User: The target is a bacterial NADAR domain-containing protein, possibly just one domain of it: MGRAVRGFDDAAWKHAAFDLVVQGNLAKFSQHAAMGEFLLRTGEQVLVEASPYDAIWGIGMAASHADAREPARWRGQNLLGFALMAVRDRLRAG
The starting binder is a nanobody of 118 residues: QVQLQESGGGLVQAGGSLRLSCAASGTDLSYYYVGWYRQAPGKERELVAGIDTGGSTFYADSVKSRFTISRDNAKNTVYLQMNSLKPEDTAVYYCAAVSVYRPPSLYWGQGTQVTVSS

In silico complex, binder last:
Amino acid sequence: MGRAVRGFDDAAWKHAAFDLVVQGNLAKFSQHAAMGEFLLRTGEQVLVEASPYDAIWGIGMAASHADAREPARWRGQNLLGFALMAVRDRLRAG
Amino acid sequence: QVQLQESGGGLVQAGGSLRLSCAASGTDLSYYYVGWYRQAPGKERELVAGIDTGGSTFYADSVKSRFTISRDNAKNTVYLQMNSLKPEDTAVYYCAAVSVYRPPSLYWGQGTQVTVSS
Repeated sequence: MGRAVRGFDDAAWKHAAFDLVVQGNLAKFSQHAAMGEFLLRTGEQVLVEASPYDAIWGIGMAASHADAREPARWRGQNLLGFALMAVRDRLRAG
Repeated sequence: QVQLQESGGGLVQAGGSLRLSCAASGTDLSYYYVGWYRQAPGKERELVAGIDTGGSTFYADSVKSRFTISRDNAKNTVYLQMNSLKPEDTAVYYCAAVSVYRPPSLYWGQGTQVTVSS
């Protein structure tokens, strides 16, 4: 029986979800050259999902928030941003 | 409540085919990344195939060209077609549904056994 992740081991949840999201985006960015090129052009920039309502995949604040440019002050883990940076690294390597 | 139910597992001869189904209730899978994972005894669970919300698919190298993931949103079901099965494909297969939107969520099925005999 399937169930929502609540009160479970956060590390196992994040690992499974992070891997699936990374692999899905790798496929998408690899299959659409313009998207892949755009992602590669971001170079070494830290990619940020500015979502005020999502502290897991986003930073827990809007892009307009003064602290959005200060990772130490984020209210979320930015896992989508990190997933996209992992995709960027994979595309760069080949 | 959200539930994922895998089905379609069983015993099959090497070279044969099976189709696994992951049927969801209590939610709409079209808003989820869906992945098929497998775990053989004594090994770590590995992601073998996935499909994103837009229908883009991806596969582990070990199953590429032999397995096909698809979704049927009208039936709220994701399928894994497994062809040219090998003994090393023997495992319990699980589906997982991941939403990265609000609220973020992860659901797992209970698993279905696939056994490939030589």
Where on the target is the site, and how should the outcomes be read?

Reply: The site is mostly helical: a stretch from A12 to Q31 on the target, plus L80. Loops complete it, with M1 to D10 on one side and Y53 to W57 on the other. It mixes greasy residues (W13, L20, V21, W57) with polar or charged ones (Q23, N25, K28, D54). Both structures and outcomes are computed, not measured: each variant is judged by how a structure prediction model rates its interface. Whether any of these designs binds in reality is unknown. Residues are numbered sequentially along each chain, not by an antibody scheme.

User: Take F58I and R102N together, on the starting design. What do they replace?

Reply: F58 is an aromatic residue in CDR2, and R102 is a positively charged one in CDR3. The model doesn't settle on a pose for the starting design, so their contacts can't be stated. The pair is disfavored by the calculation, and the parent stays as it was. The variant has no settled pose either, so the contacts don't explain the drop. The pair gives up an aromatic ring and a positive charge, and either loss could matter.

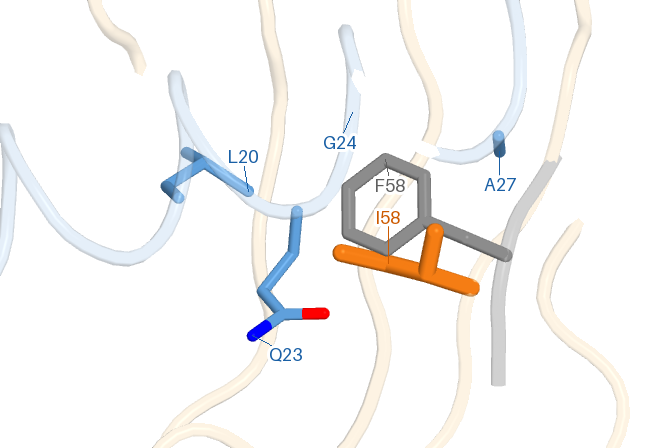
Close-up of F58I, with the old side chain in gray, the new one in orange and the target's L20, Q23, G24 and A27 in blue. Dashes in these pictures mark polar contacts in a single prediction; the discussion ignores those that don't recur across predictions.

User: Next is D52N, alone. What does it change?

Reply: It swaps a negatively charged CDR2 side chain for a neutral amide of similar size. What D52 touched is again unknown. The variant is expected to be a stronger binder, and D52N is carried forward. The model now commits to a pose, in which N52 hydrogen-bonds to the backbone of the target's G24 and rests against that glycine. A neutral side chain probably suits this spot better than a charged one, though there is no earlier pose to compare.

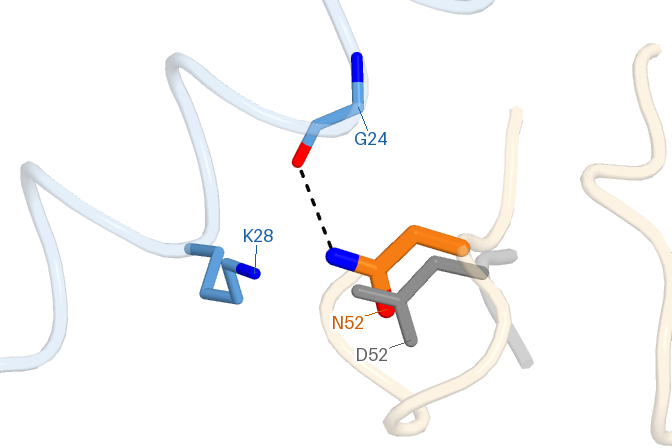
Close-up of D52N beside the target's G24 and K28.

User: On that new parent, what about Y33W, L106W and Y107D together?

Reply: In the parent, Y33 of CDR1 lies against the target's L20, V21 and G24 and hydrogen-bonds to N25. L106 of CDR3 sits on W13, while Y107 has no lasting contact. The trio is predicted to be very harmful and is dropped. The settled pose disappears, so no new contacts can be read. Tryptophan is bulkier than tyrosine or leucine and may not fit, but the trial can't say which substitution does the damage.

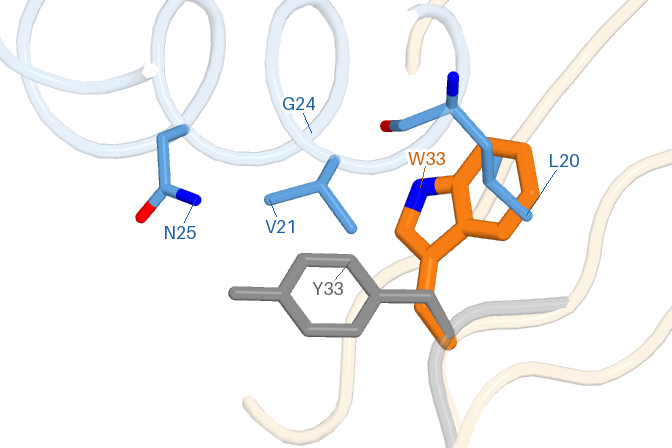
Close-up of Y33W, laid onto the parent's pose, with the target's L20, V21, G24 and N25.

User: And G35L, alone?

Reply: G35 is at the end of CDR1 and only grazes the target's L20. The substitution is computed to be highly unfavorable, so glycine stays. The pose is lost here too. The likely reason is size: leucine puts a bulky side chain where there was none.

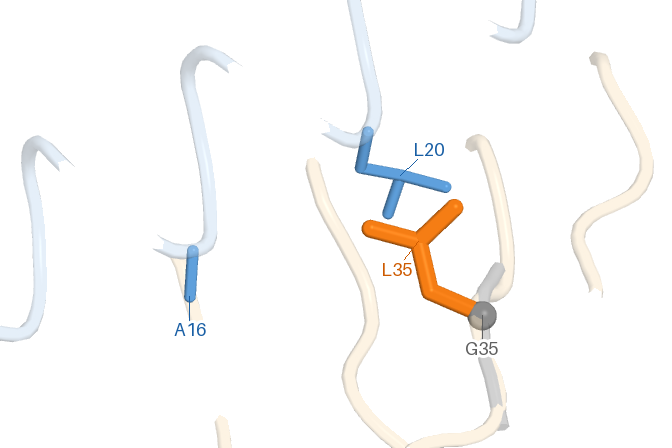
Close-up of G35L, laid onto the parent's pose, with the target's A16 and L20.

User: S56T looks gentler. What does S56 do?

Reply: This CDR2 serine touches the target's A27 and hydrogen-bonds to Q31. The substitution is predicted to be harmless, with no real change either way, and the parent is kept. T56 still rests on A27 but no longer bonds to Q31, so that bond seems to count for little in the prediction.

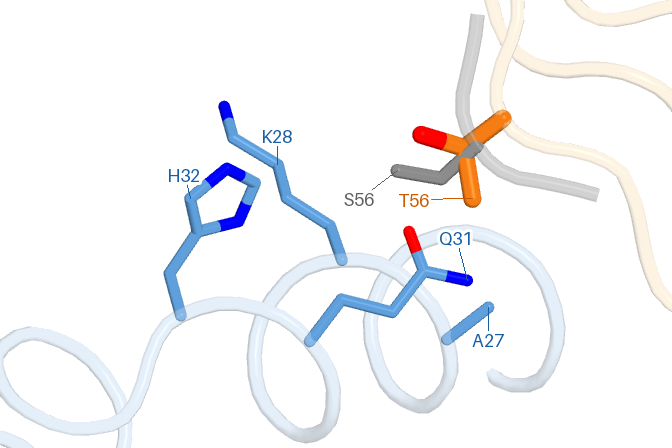
Close-up of S56T, with the target's A27, K28, Q31 and H32.

User: Now N52S, R102D and P103R together?

Reply: N52 makes the hydrogen bond to G24's backbone described earlier. R102 lies against the target's Y53, and P103 has no steady contact. The combination is expected to be a weaker binder and is not carried forward. The model no longer settles on a pose. Serine is shorter than asparagine, and R102D reverses a charge; either could contribute, but the trial doesn't separate them.

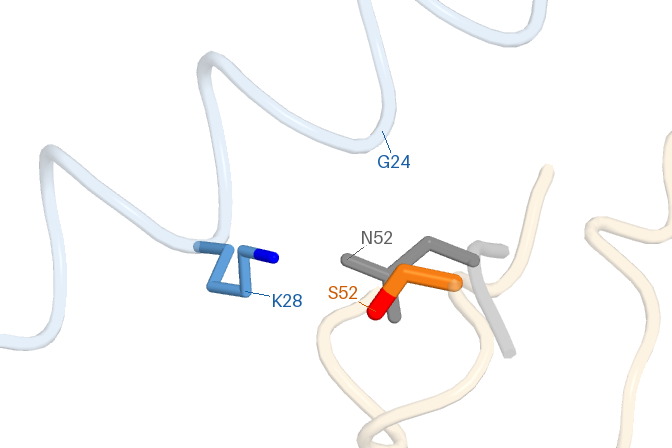
Close-up of N52S, with the target's G24 and K28.

User: What about D28E with V100I?

Reply: D28, in CDR1, has no steady contact with the target. V100, in CDR3, sits against V21 and W57. The calculation sees almost no difference, so the parent remains. E28 still touches nothing lasting, while I100 keeps W57 and trades V21 for L80. One greasy side chain has replaced another on a greasy patch, which fits the flat result.

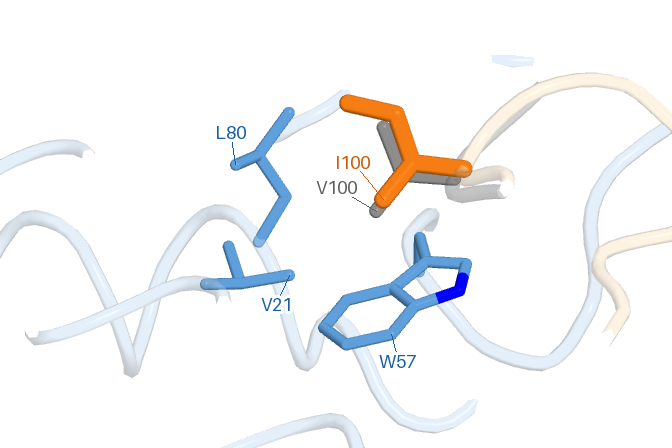
Close-up of V100I, with the target's V21, W57 and L80.

User: Next, G35D, F58Y and R102Y together?

Reply: G35 grazes the target's L20, F58 covers L20, Q23, G24 and A27, and R102 rests on Y53. The trio is strongly disfavored by the calculation, and the parent is unchanged. The pose is lost once more. G35D adds both bulk and charge next to a leucine, a plausible cause, but the other two substitutions can't be cleared.

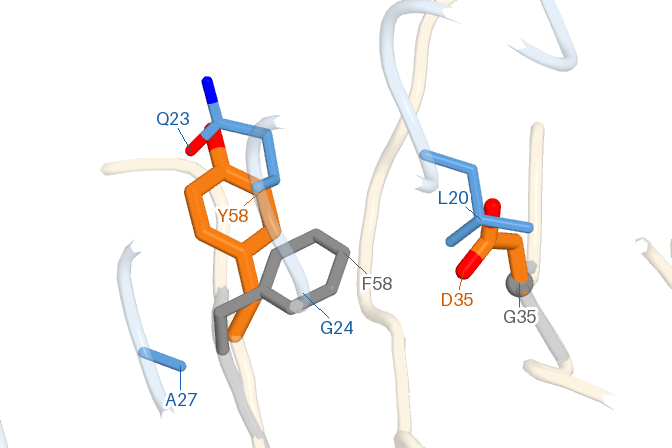
Close-up of F58Y and G35D, laid onto the parent's pose, with the target's L20, Q23, G24 and A27.

User: And G54D, T57H and V100I together?

Reply: G54, in CDR2, has no steady contact. T57, also in CDR2, hydrogen-bonds to the target's Q31 through its backbone, and V100 sits on V21 and W57. This set is predicted to be helpful, and all three substitutions join the parent. D54 now lightly touches K28 and H32, H57 only brushes A27 and Q31, and I100 reaches W57 and L80. S56 loses its contacts with A27 and Q31, and Y33 its contact with G24. A negative charge near the positive K28 may help, but the trial doesn't isolate it.

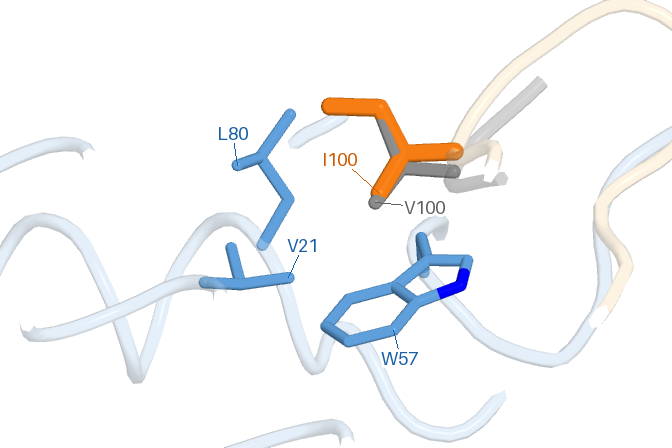
Close-up of V100I in this trial's variant, with the target's V21, W57 and L80.

User: On that parent, S99L, Y101G and Y107H?

Reply: All three are in CDR3. S99 only skims the target's W57, while Y101 and Y107 have no lasting contact. The variant is computed to be more favorable than its parent, so the three are carried forward. G101 now hydrogen-bonds through its backbone to the target's D54. L99 still just skims W57, and H107 touches nothing steadily. Nearby, I100 regains V21, D54 of the binder settles on K28, and P104 moves from W57 to I56, while L106 loses F8. Removing the large side chain at 101 may let the backbone come close, though credit can't be assigned to one substitution.

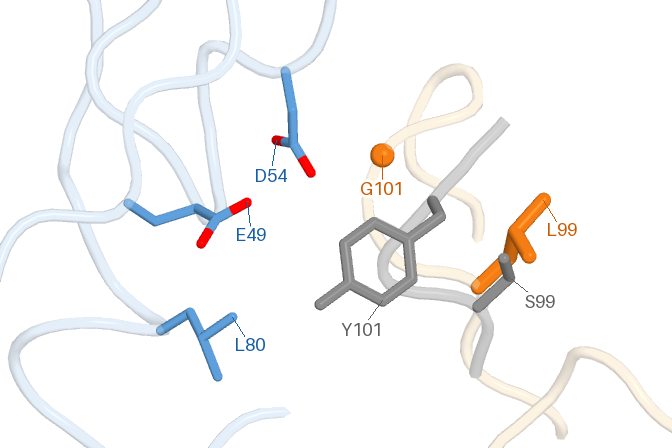
Close-up of Y101G and S99L, with the target's E49, D54 and L80.

User: L106V trims just one carbon. Does that matter?

Reply: L106 sits on the target's W13. The shorter side chain is expected to make a far weaker binder, so leucine is kept. V106 touches A17 instead of W13, and two other contacts go: the binder's D54 with K28, and G101's backbone bond to the target's D54. Valine is probably too short to fill the space by W13.

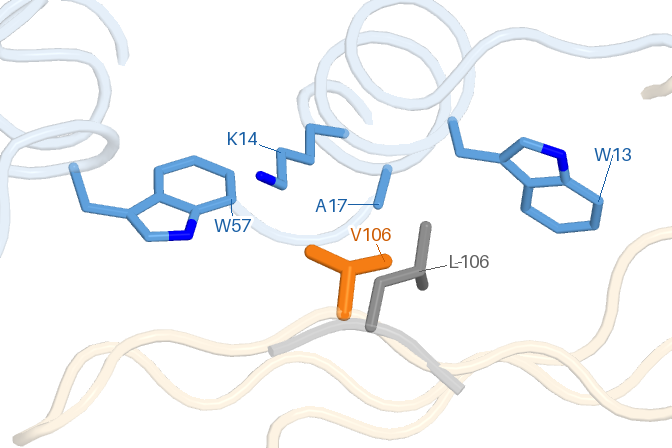
Close-up of L106V, with the target's W13, K14, A17 and W57.

User: What about a much larger side chain nearby, I100W?

Reply: I100 rests on the target's V21, W57 and L80. The substitution is predicted to be very harmful, and the parent stands. W100 touches the same three residues, but G101's backbone bond to D54 is lost. The ring is probably too large for this spot and disturbs its neighbor.

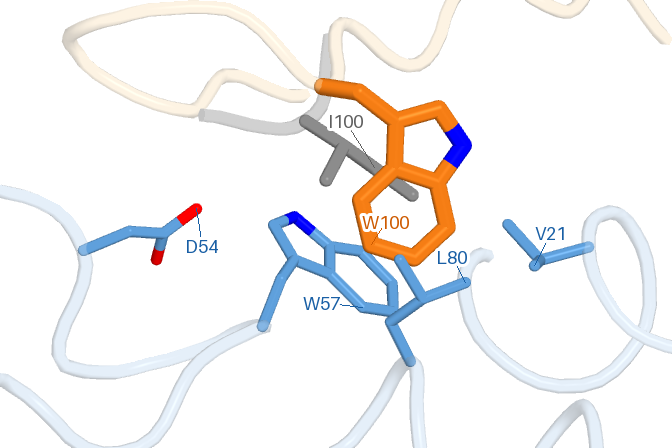
Close-up of I100W, with the target's V21, D54, W57 and L80.

User: Now P103R and H107Y, which puts the original tyrosine back at 107?

Reply: P103 only brushes the target's Y53, and H107 has no steady contact. The pair is favored by the calculation, and both become part of the parent. Y107 now lies against V5, while R103 touches nothing lasting. Y37, Y94 and A96 of the binder all gain contact with W13, though D54 loses K28 and W108 loses A16. The tyrosine ring on a greasy valine is the likelier source of the gain, but the pair was not split.

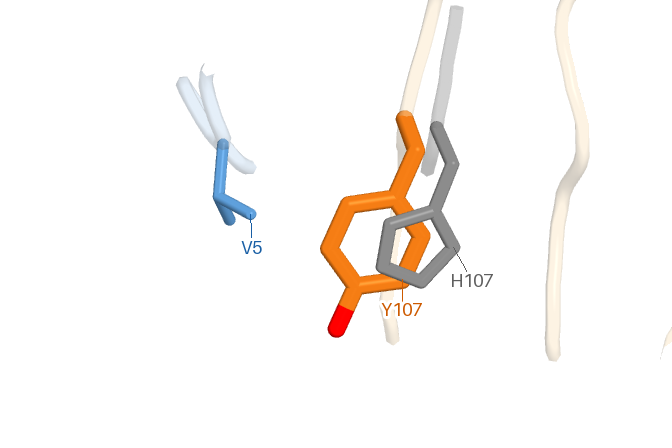
Close-up of H107Y, with the target's V5.

User: From there, D54S, S56D and I100T?

Reply: D54 lightly touches the target's K28, S56 grazes K28 and Q31, and I100 sits on V21 and W57. The trio is expected to be a weaker binder, and none of it is kept. D56 does gain a hydrogen bond to H32, and Y33 and V98 pick up G24 and L20. T100, however, keeps only W57. Threonine is more polar than isoleucine and suits a greasy patch less well, which may outweigh those gains.

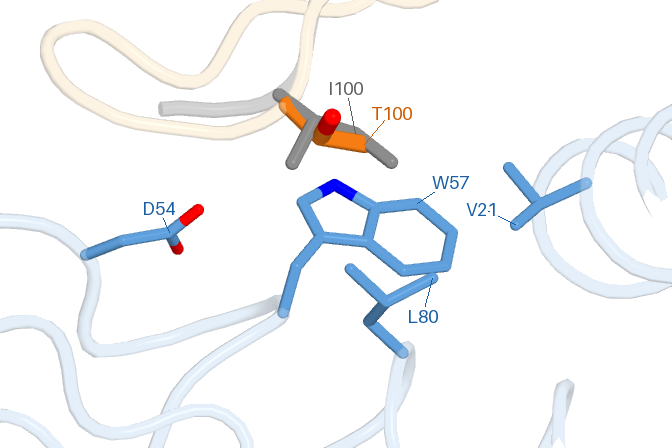
Close-up of I100T, with the target's V21, D54, W57 and L80.

User: And N52S, I100T and G101R?

Reply: N52 bonds to G24's backbone, I100 covers V21 and W57, and G101 holds the target's D54 through its backbone. Together the changes are computed to be highly unfavorable, so the parent remains. S52 still touches G24 but without the bond, T100 loses V21, and R101 has no steady contact. Y37, Y94 and A96 also come off W13, while Y33 gains G24 and the binder's D54 regains K28. Several anchors go at once, so the blame can't be divided.

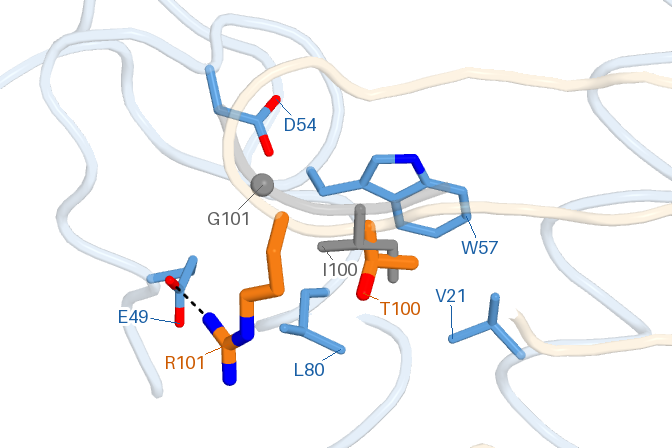
Close-up of I100T and G101R, with the target's V21, E49, D54, W57 and L80.

User: What does G101H do alone?

Reply: It replaces the glycine whose backbone bonds to the target's D54. The substitution is strongly disfavored by the calculation and is dropped. H101 merely brushes E49 and D54, the backbone bond is gone, and L106 and W108 lose F8 and D10. Any side chain here probably gets in the way of that close backbone approach.

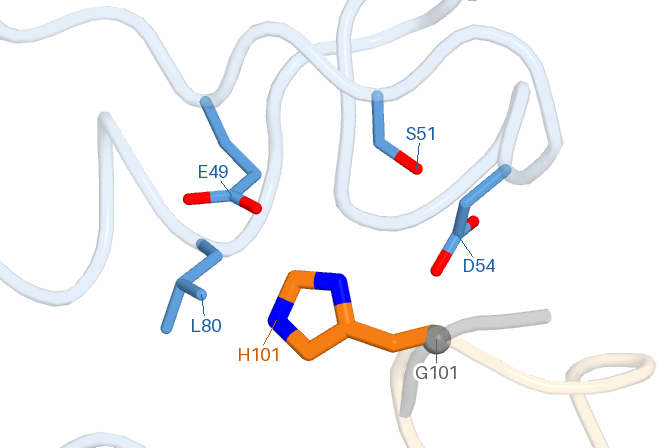
Close-up of G101H, with the target's E49, S51, D54 and L80.

User: And Y33N?

Reply: Y33 lies on the target's L20 and V21 and hydrogen-bonds to N25. Its replacement is predicted to be very harmful, and the parent is retained. N33 only grazes L20 and V21, and the bond to N25 is lost. Y37, Y94 and A96 leave W13, although V98 gains L20 and W108 gains A16. Asparagine is small and polar, a poor substitute for an aromatic ring on a greasy surface.

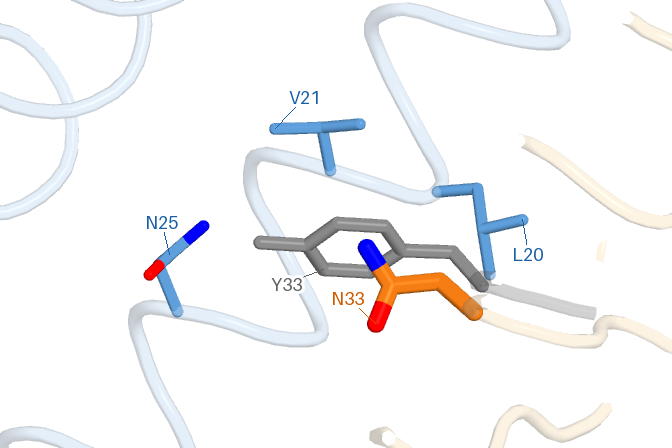
Close-up of Y33N, with the target's L20, V21 and N25.

User: Which design is the overall best, then?

Reply: It is the parent that came out of P103R with H107Y. Relative to the start it carries D52N, G54D, T57H, S99L, V100I, Y101G and P103R, with Y107 back to its original identity. It is predicted to bind far more strongly than the starting design, and its modelled pose is confident.
The final sequence: QVQLQESGGGLVQAGGSLRLSCAASGTDLSYYYVGWYRQAPGKERELVAGINTDGSHFYADSVKSRFTISRDNAKNTVYLQMNSLKPEDTAVYYCAAVLIGRRPSLYWGQGTQVTVSS

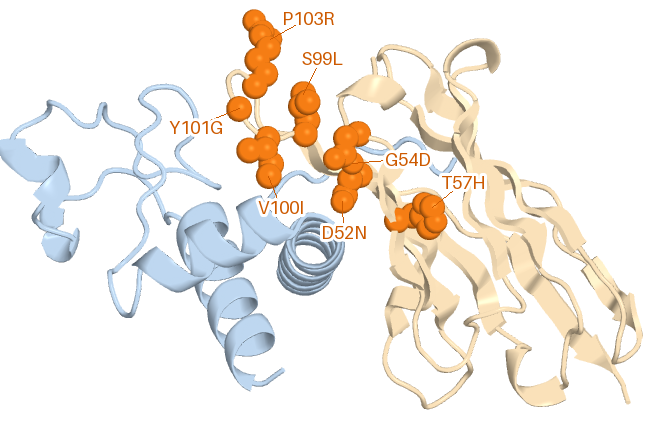
The whole final complex, with the target in pale blue, the binder in pale orange and the side chains that differ from the start as orange spheres.

User: What does this target want from a binder?

Reply: The predictions favor a greasy, well-fitted core around the target's W13, L20, V21 and W57. Position 33 wants tyrosine, for its ring and its bond to N25: asparagine fails alone, and tryptophan fails in company. Position 106 wants leucine, since valine alone is much worse and tryptophan was in a failed set. Position 100 wants a mid-sized greasy side chain. Valine and isoleucine look interchangeable, tryptophan is too much, and threonine appears only in losing sets.

Two positions favor glycine. At 35, leucine alone is very harmful, and aspartate was in a failed set. At 101, histidine alone costs the backbone bond to the target's D54, and arginine fared badly in company.

Around the edge, asparagine at 52 is favored over aspartate for its bond to G24's backbone, and serine there appears only in losing sets. F58 and R102 are best left alone: every set that changed them did worse, though neither was tested by itself. Aspartate at 54, near the positive K28, and tyrosine at 107, against V5, are reasonable but unisolated choices. Position 56 tolerates threonine.

What to avoid, then, is bulk at 35 or 101, an oversized ring at 100, and shortened or polar replacements in the greasy core.